Q: An arginine on a strand of the target lies among the residues facing this binder. What are the two proteins?

The target is an ASCH domain-containing protein from a Thermoproteota archaeon, possibly just one domain of it: MGRRKSLRFDKRYVDSILRGEKVTTIRRTTRLKPGDVVNLVAGGEVFGEALVKDVKRVSLSGLTDEEARRDGFESKEGLVKALKRYYGRKVLEEDQLWMIEFQLLGSGDERVEGEEG

The starting design is a 92-residue minibinder: NKENKIVKILKKAIKKISKDPKNAEKIMKEMYEKLEKYLDDPSPQMYYRYEQLAKKLSPKKLKKFLKKVIKIYKKEGENAALNYVDEVFDKQ

Predicted complex (target, then binder):
């Protein structure tokens, strides 16, 4: 089936995703499951593909600075500020956010995977 | 039927803005909260985009924008409609 789900990002996160510095995203809702392959989209353009590695429930109060760094922020405070900007202050009352971990695909050299005779 | 629910939510927002244009920002926020359940890609930037457009566009322009979103969604699907939202936002 050619219908592939997408993960849409603000353009500001594209470089950090491509560098492997941002490997999670936090969403209020998701239909993604581990094993899904998604298009990564920003500004209406696909900029990559990723494998969803994990989808877990998190709360803002329970997030750590390490989880924030995996999401591409220097600290929990920066991550929470970004979530408030996108979702509004009401997000502070959410105890069921989803952390989606993803792995960028196809950035490697296909010849290195080595089935050439 | 997911498409019918998304279109109904968008159309209802248009009717609400017509009846109560001074509350267009609240109407748009409530609209997206309802849409979120049916979208394949309910991303945080779309909350922000709808919020900003509701602040920047007059109620008349906002209704016109939503009518175009409906048209694109029905003709080309969710991803194309979301791309249109991004395009409109980028021009503001």
């Amino acid at each position: 089936m050619g219908r592939r789900k997408s993960l849409r990002f603000d353009k500001r996160y594209v470089d950090s995703i491509l560098r492997g510095e941002k490997v999670t995203t936090i969403r209020r809702t998701t239909r993604l499951k581990p094993g899904d392959v998604v298009n990564l989209v920003a500004g209406g353009e696909v900029f990559g593909e990723a494998l969803v590695k994990d989808v877990k429930r998190v709360s803002l109060s329970g997030l750590t600075d390490e989880e924030a760094r995996r999401d591409g922020f220097e600290s929990k405070e920066g991550l929470v500020k970004a979530l408030k900007r996108y979702y509004g202050r009401k997000v502070l009352e959410e105890d069921q956010l989803w952390m989606i971990e993803f792995q960028l695909l196809g950035s490697g050299d296909e010849r290195v995977e080595g089935e050439e005779g | 039927n997911k498409e019918n629910k998304i279109v109904k939510i968008l159309k209802k927002a248009i009717k609400k803005i017509s009846k109560d244009p001074k509350n267009a920002e609240k109407i748009m926020k409530e609209m997206y909260e309802k849409l979120e359940k049916y979208l394949d890609d309910p991303s945080p930037q779309m909350y922000y985009r709808y919020e900003q457009l509701a602040k920047k566009l007059s109620p008349k322009k906002l209704k016109k924008f939503l009518k175009k979103v409906i048209k694109i969604y029905k003709k080309e699907g969710e991803n194309a409609a979301l791309n249109y939202v991004d395009e409109v936002f980028d021009k503001q």

A: That arginine is the target's Arg8, and it meets binder helices 3 and 5 and the loop before helix 3. The site also offers Arg27, Arg28, Arg31, Tyr86 and Tyr87. All structures here are models, and the binding outcomes are predicted from them, not measured. Each round edits the parent, meaning the best design so far.

Q: The first round takes binder Tyr47 to Phe, in helix 3. What happens?

A: Computed binding holds steady, and the parent stays. Phe loses the hydrogen bond to target Arg28 but still rests against target Tyr87, which suggests the hydroxyl is dispensable.

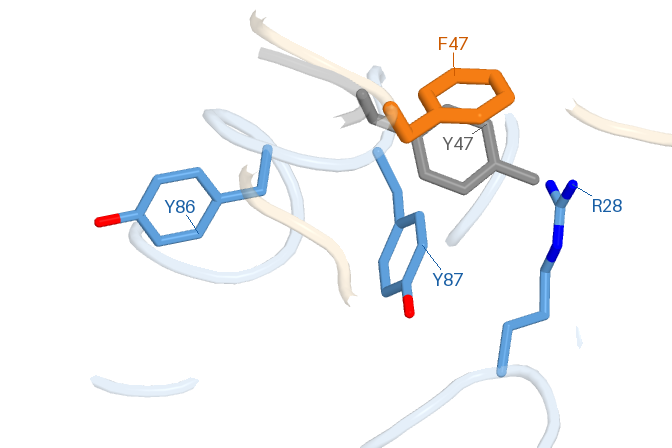
Tyr47 to Phe near target Arg28, Tyr86 and Tyr87, with the old side chain gray, the new one orange and target residues blue. These views use one predicted model apiece and draw its polar contacts as dashes; the discussion ignores those that don't recur across predictions.

Q: What about Pro42 to Tyr, in the binder's loop before helix 3?

A: It is a poorer predicted binder. Proline lies against target Thr29, whereas the Tyr variant has no reliable placement on the target. A small, rigid ring may hold this loop in a shape that a bulky aromatic cannot.

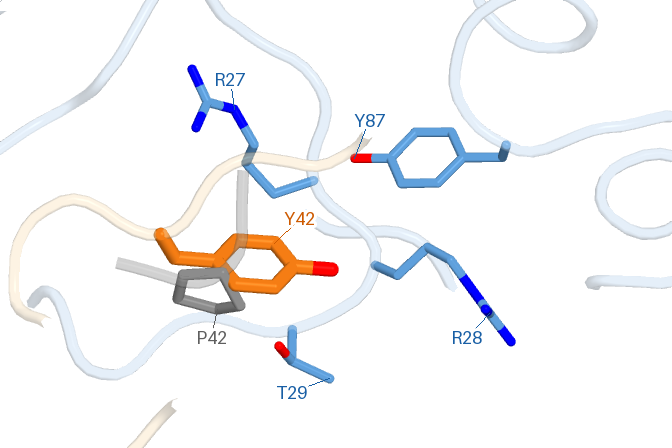
Pro42 to Tyr, with target Arg27, Arg28, Thr29 and Tyr87.

Q: And Leu39 to Gly, in the same loop?

A: Computed binding goes down. Leucine only grazes target Arg31, and the Gly variant's position is uncertain. So faint a contact hardly explains the loss; glycine may loosen the loop.

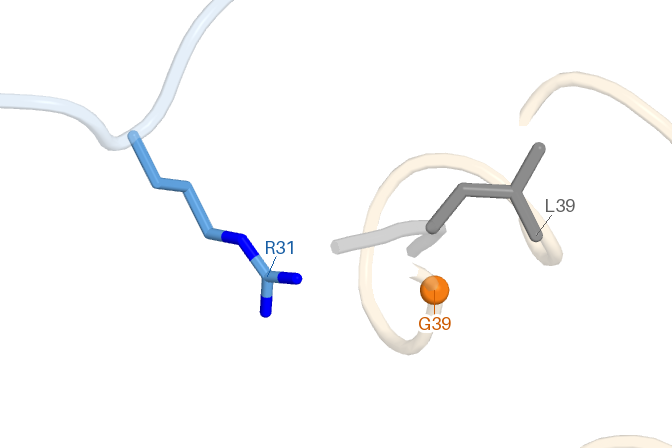
Leu39 to Gly, with target Arg31.

Q: Suppose the binder has Leu39 to Arg instead?

A: The modelled interface deteriorates, again without a dependable arrangement of the two chains. Since both a tiny residue and a long charged one do worse, leucine's hydrophobic bulk may support the binder's own loop.

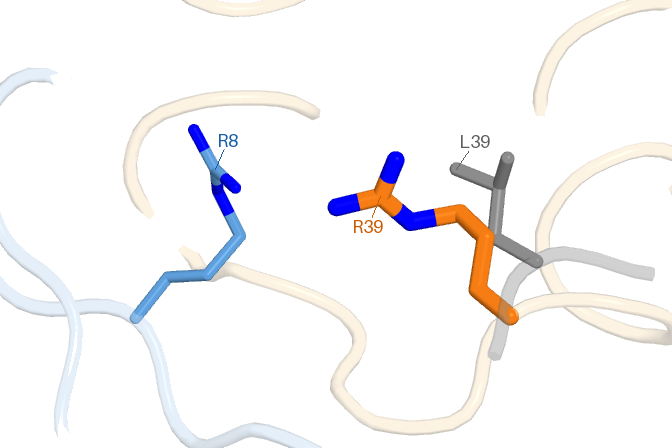
Leu39 to Arg, with target Arg8.

Q: How does Glu51 to Met fare, in binder helix 3?

A: This makes a poorer predicted binder. Glutamate has no consistent partner on the target, and the Met variant cannot be placed with confidence, so contacts offer no explanation.

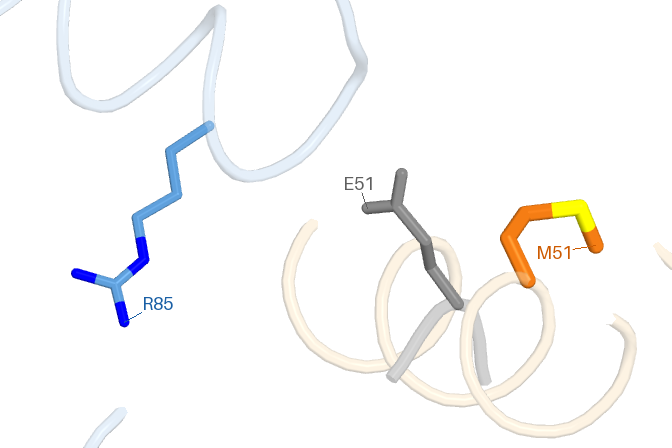
Glu51 to Met, with target Arg85.

Q: What comes of Pro44 to Phe, near the start of that helix?

A: Down goes computed binding. Proline nestles against target Arg27, Tyr86 and Tyr87, while the Phe variant finds no convincing fit. The larger ring probably crowds that space, and proline also suits a helix's first turn.

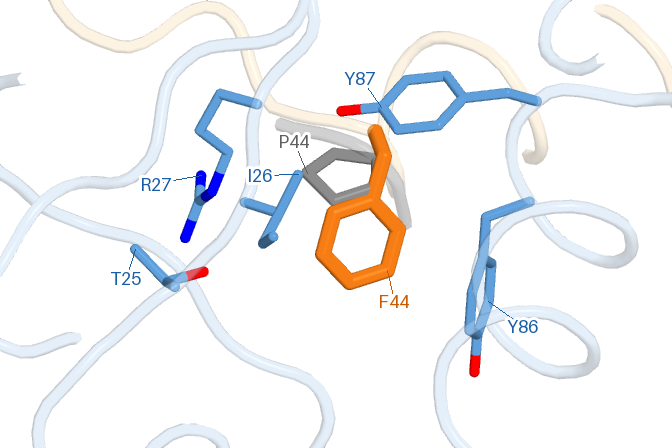
Pro44 to Phe, with target Thr25, Ile26, Arg27, Tyr86 and Tyr87.

Q: What does Glu51 to Arg do to the binder?

A: The modelled interface improves, and this becomes the parent. Where glutamate had no steady contact, arginine hydrogen-bonds to the backbone of target Tyr86. Binder Pro42 and Gln45 gain hydrogen bonds to target Arg27 and Asp10, though Tyr47 loses its bond to Arg28 and binder Lys29 now lies near the like charge of target Lys90. Given the Met result, removing the acid seems insufficient; a long hydrogen-bond donor is the likelier advantage.

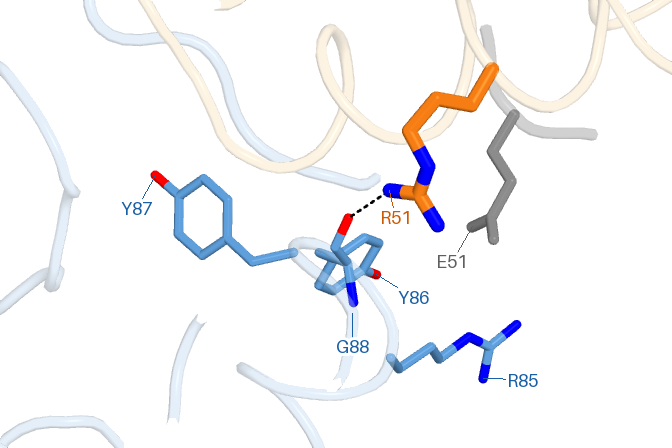
Glu51 to Arg, with target Arg85, Tyr86, Tyr87 and Gly88.

Q: With Arg51 in place, what about Asp41 to Glu in the binder loop?

A: Computed binding is about level, so Asp stays. Glutamate keeps the salt bridge to target Arg8 and the contact with Ser6. It gives up Leu7 and the hydrogen bond to Arg8's backbone, and binder Pro42 loses its bond to Arg27. The retained charge may be enough here.

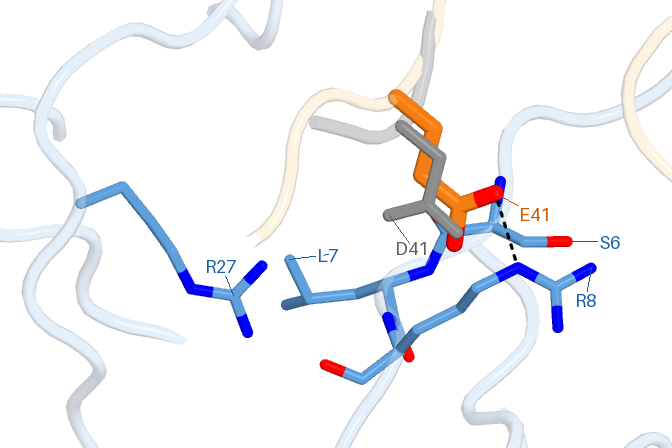
Asp41 to Glu, with target Ser6, Leu7, Arg8 and Arg27.

Q: Next is Gln45 to Val, in binder helix 3. What is the result?

A: It is a better predicted binder and is carried forward. Glutamine lies against target Arg8 and Phe9 and hydrogen-bonds to the backbone of Asp10. Valine trades that bond for close contact with Asp10 and keeps the other neighbours. Binder Met46 now reaches Arg8, and binder Asp86 touches target Gly43. A compact hydrophobic group may let the helix settle more snugly.

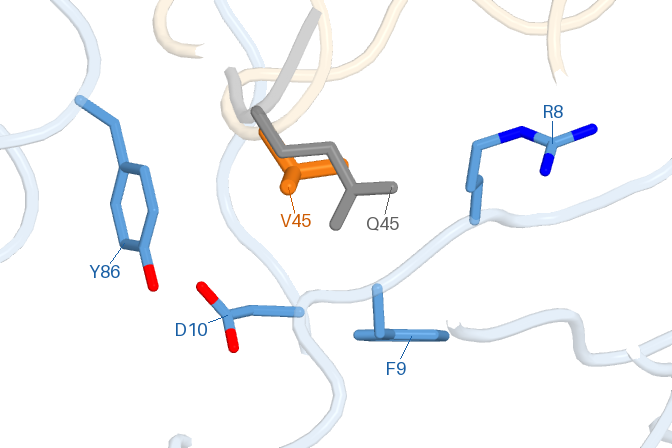
Gln45 to Val, with target Arg8, Phe9, Asp10 and Tyr86.

Q: And Glu36 to Asp, in binder helix 2?

A: The modelled interface is much the same in quality, leaving the parent in place. Both acids form a salt bridge with target Arg28. The shorter one swaps packing against Arg28 and Thr29 for a hydrogen bond to Thr29. Binder Tyr47 and Arg51 add hydrogen bonds to target Arg28 and Arg85, without a net gain.

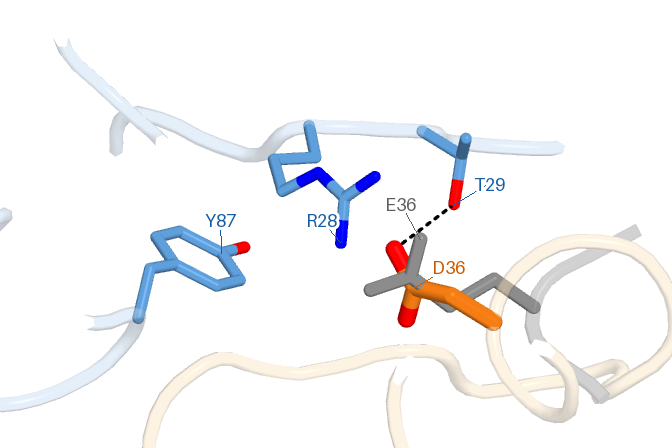
Glu36 to Asp, with target Arg28, Thr29 and Tyr87.

Q: What follows from Leu82 to Asn, in binder helix 5?

A: Computed binding goes up sharply, giving a new parent. Both residues sit against target Arg8, and binder Asp41 actually loses its salt bridge to that arginine, so the contacts do not explain the gain. Possibly a small polar amide is a better neighbour for the charged group than leucine is.

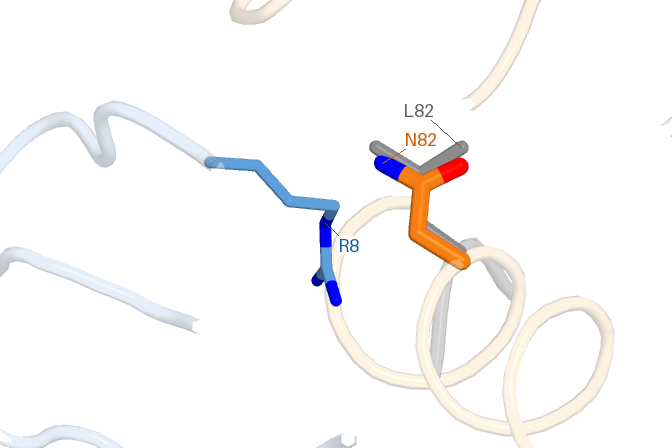
Leu82 to Asn, with target Arg8.

Q: How about Lys29 to Thr, in binder helix 2?

A: The result is a better predicted binder, and it takes over as parent. Lysine sits close to target Lys90, while threonine has no lasting target contact, so relief of repulsion is a plausible cause. Binder Glu33 and Glu36 also gain contact with target Arg28, and Pro42 regains its backbone bond to Arg27.

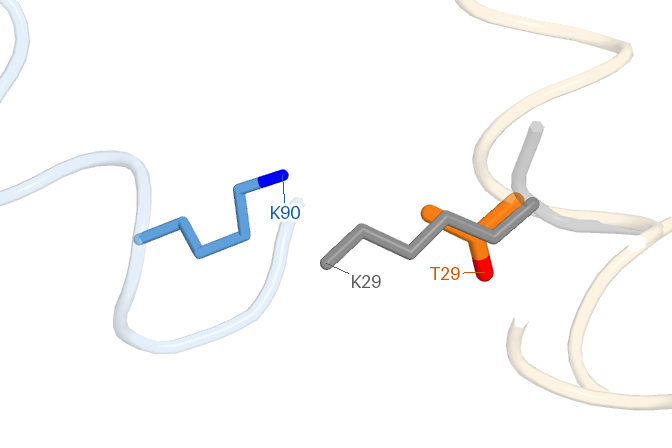
Lys29 to Thr, with target Lys90.

Q: What happens with Glu36 to Leu in that helix?

A: The modelled interface deteriorates. Leucine loses the salt bridge and packing with target Arg28, making only a backbone hydrogen bond to Thr29. Binder Glu33 picks up a salt bridge to Arg28 and Asp41 one to Arg8, but Tyr47 loses touch with Arg28 and Pro42 its bond to Arg27. As Asp was tolerated, the negative charge appears to be what this position needs.

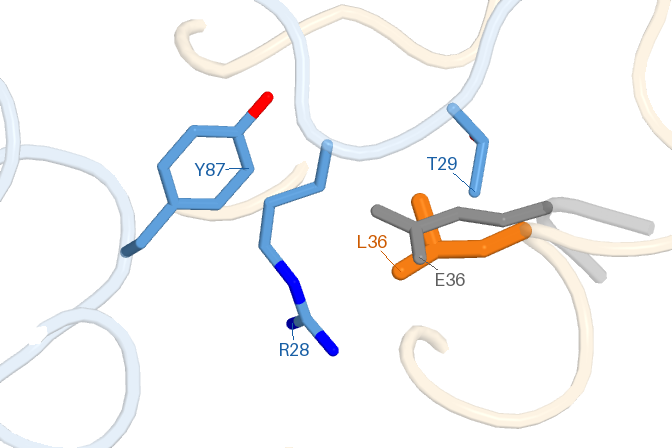
Glu36 to Leu, with target Arg28, Thr29 and Tyr87.

Q: And Met46 to Lys, in binder helix 3?

A: Computed binding goes down steeply. Methionine lies along target Arg8, whereas lysine brings a positive charge beside it. Repulsion and lost packing probably outweigh the salt bridge that binder Asp41 recovers with Arg8.

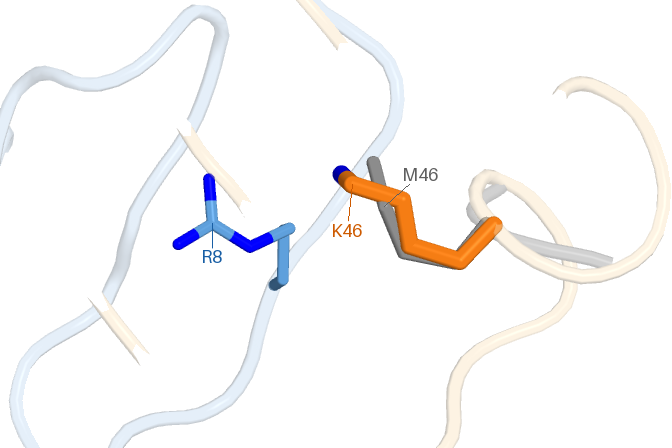
Met46 to Lys, with target Arg8.

Q: What about Tyr48 to Lys, in the same helix?

A: It is neither a better nor a poorer predicted binder, and Tyr stays. Like the ring, lysine's long chain lies against target Arg85 and Tyr86. Its charge sits near Arg85, a cost perhaps offset by binder Arg49 gaining a salt bridge to target Asp10.

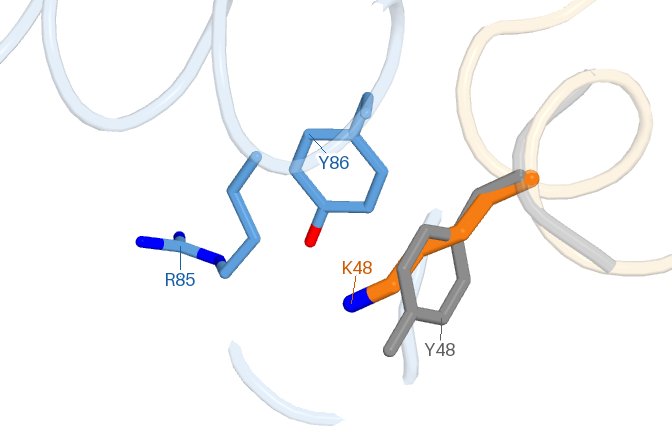
Tyr48 to Lys, with target Arg85 and Tyr86.

Q: How does Asn83 to Leu turn out, in binder helix 5?

A: This one is a poorer predicted binder. Leucine still touches target Gly44 but cannot make asparagine's hydrogen bond to Arg8. Binder Asn79 loses its bond to Arg8 too, and Val45 slips off target Phe9. The amide seems to help organize the polar groups around that arginine.

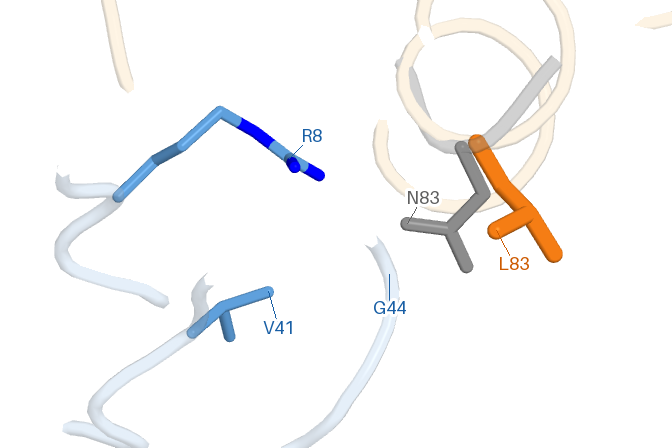
Asn83 to Leu, with target Arg8, Val41 and Gly44.

Q: What does Lys2 to Arg do, in binder helix 1?

A: Computed binding barely moves, and the parent is kept. Either residue puts a positive charge near target Arg31, though arginine also lies against it. Binder Asp40 gains a salt bridge to Arg31 while binder Lys37 loses a backbone bond to it, which may be an even trade.

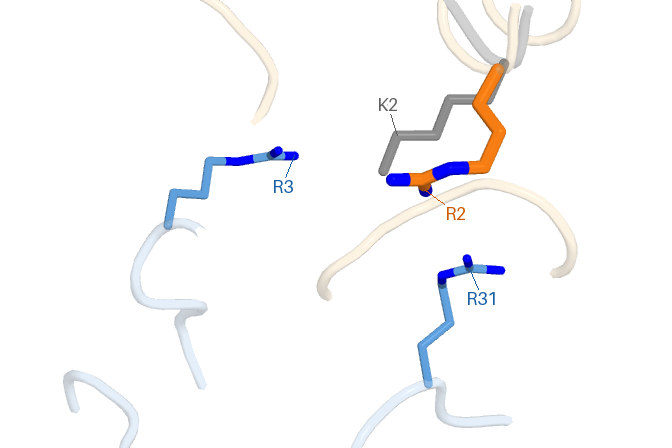
Lys2 to Arg, with target Arg3 and Arg31.

Q: And Asp90 to Lys, near the end of binder helix 5?

A: The modelled interface neither improves nor deteriorates appreciably, so Asp remains. A salt bridge with target Lys11 becomes a meeting of like charges. The contacts do not show why this costs so little; flexible side chains near a chain end may simply move apart.

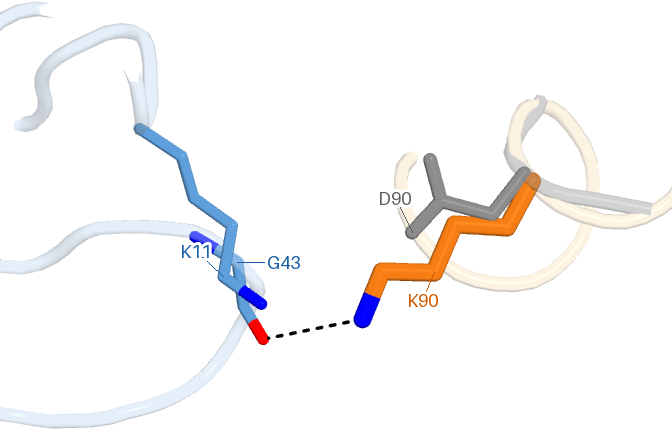
Asp90 to Lys, with target Lys11 and Gly43.

Q: Which design is best overall?

A: The one carrying Glu51 to Arg, Gln45 to Val, Leu82 to Asn and Lys29 to Thr. It is a far better predicted binder than the starting design, and its interface is modelled with confidence.

Its sequence is: NKENKIVKILKKAIKKISKDPKNAEKIMTEMYEKLEKYLDDPSPVMYYRYRQLAKKLSPKKLKKFLKKVIKIYKKEGENAANNYVDEVFDKQ

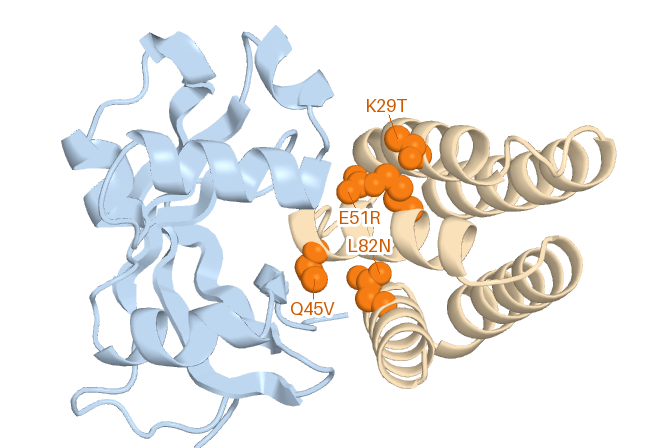
The final complex, with the target pale blue, the binder pale orange and side chains that differ from the start as orange spheres.

Q: What does this target want from a binder?

A: The predictions favor surrounding target Arg8 with polar and acidic groups from binder Asn79, Asn82, Asn83 and Asp86, alongside hydrophobic contact from Val45 and Met46. In that neighbourhood they disfavor leucine at 82 or 83 and, strongly, lysine at 46.

They favor an acid at binder position 36 for target Arg28, and an uncharged residue at 29, near target Lys90. Along target Arg85, Tyr86 and Tyr87, the modelled interface uses an aromatic ring at binder position 47, a ring or long chain at 48, and arginine at 51 to reach the backbone.

In and just after the binder's loop, the predictions favor keeping Leu39, Pro42 and Pro44 and avoiding bulky aromatics in place of those prolines, while either acid serves at 41. Binder positions 2 and 90 tolerate the edits tried, so a like charge beside target Lys11 appears to matter much less than one beside Arg8.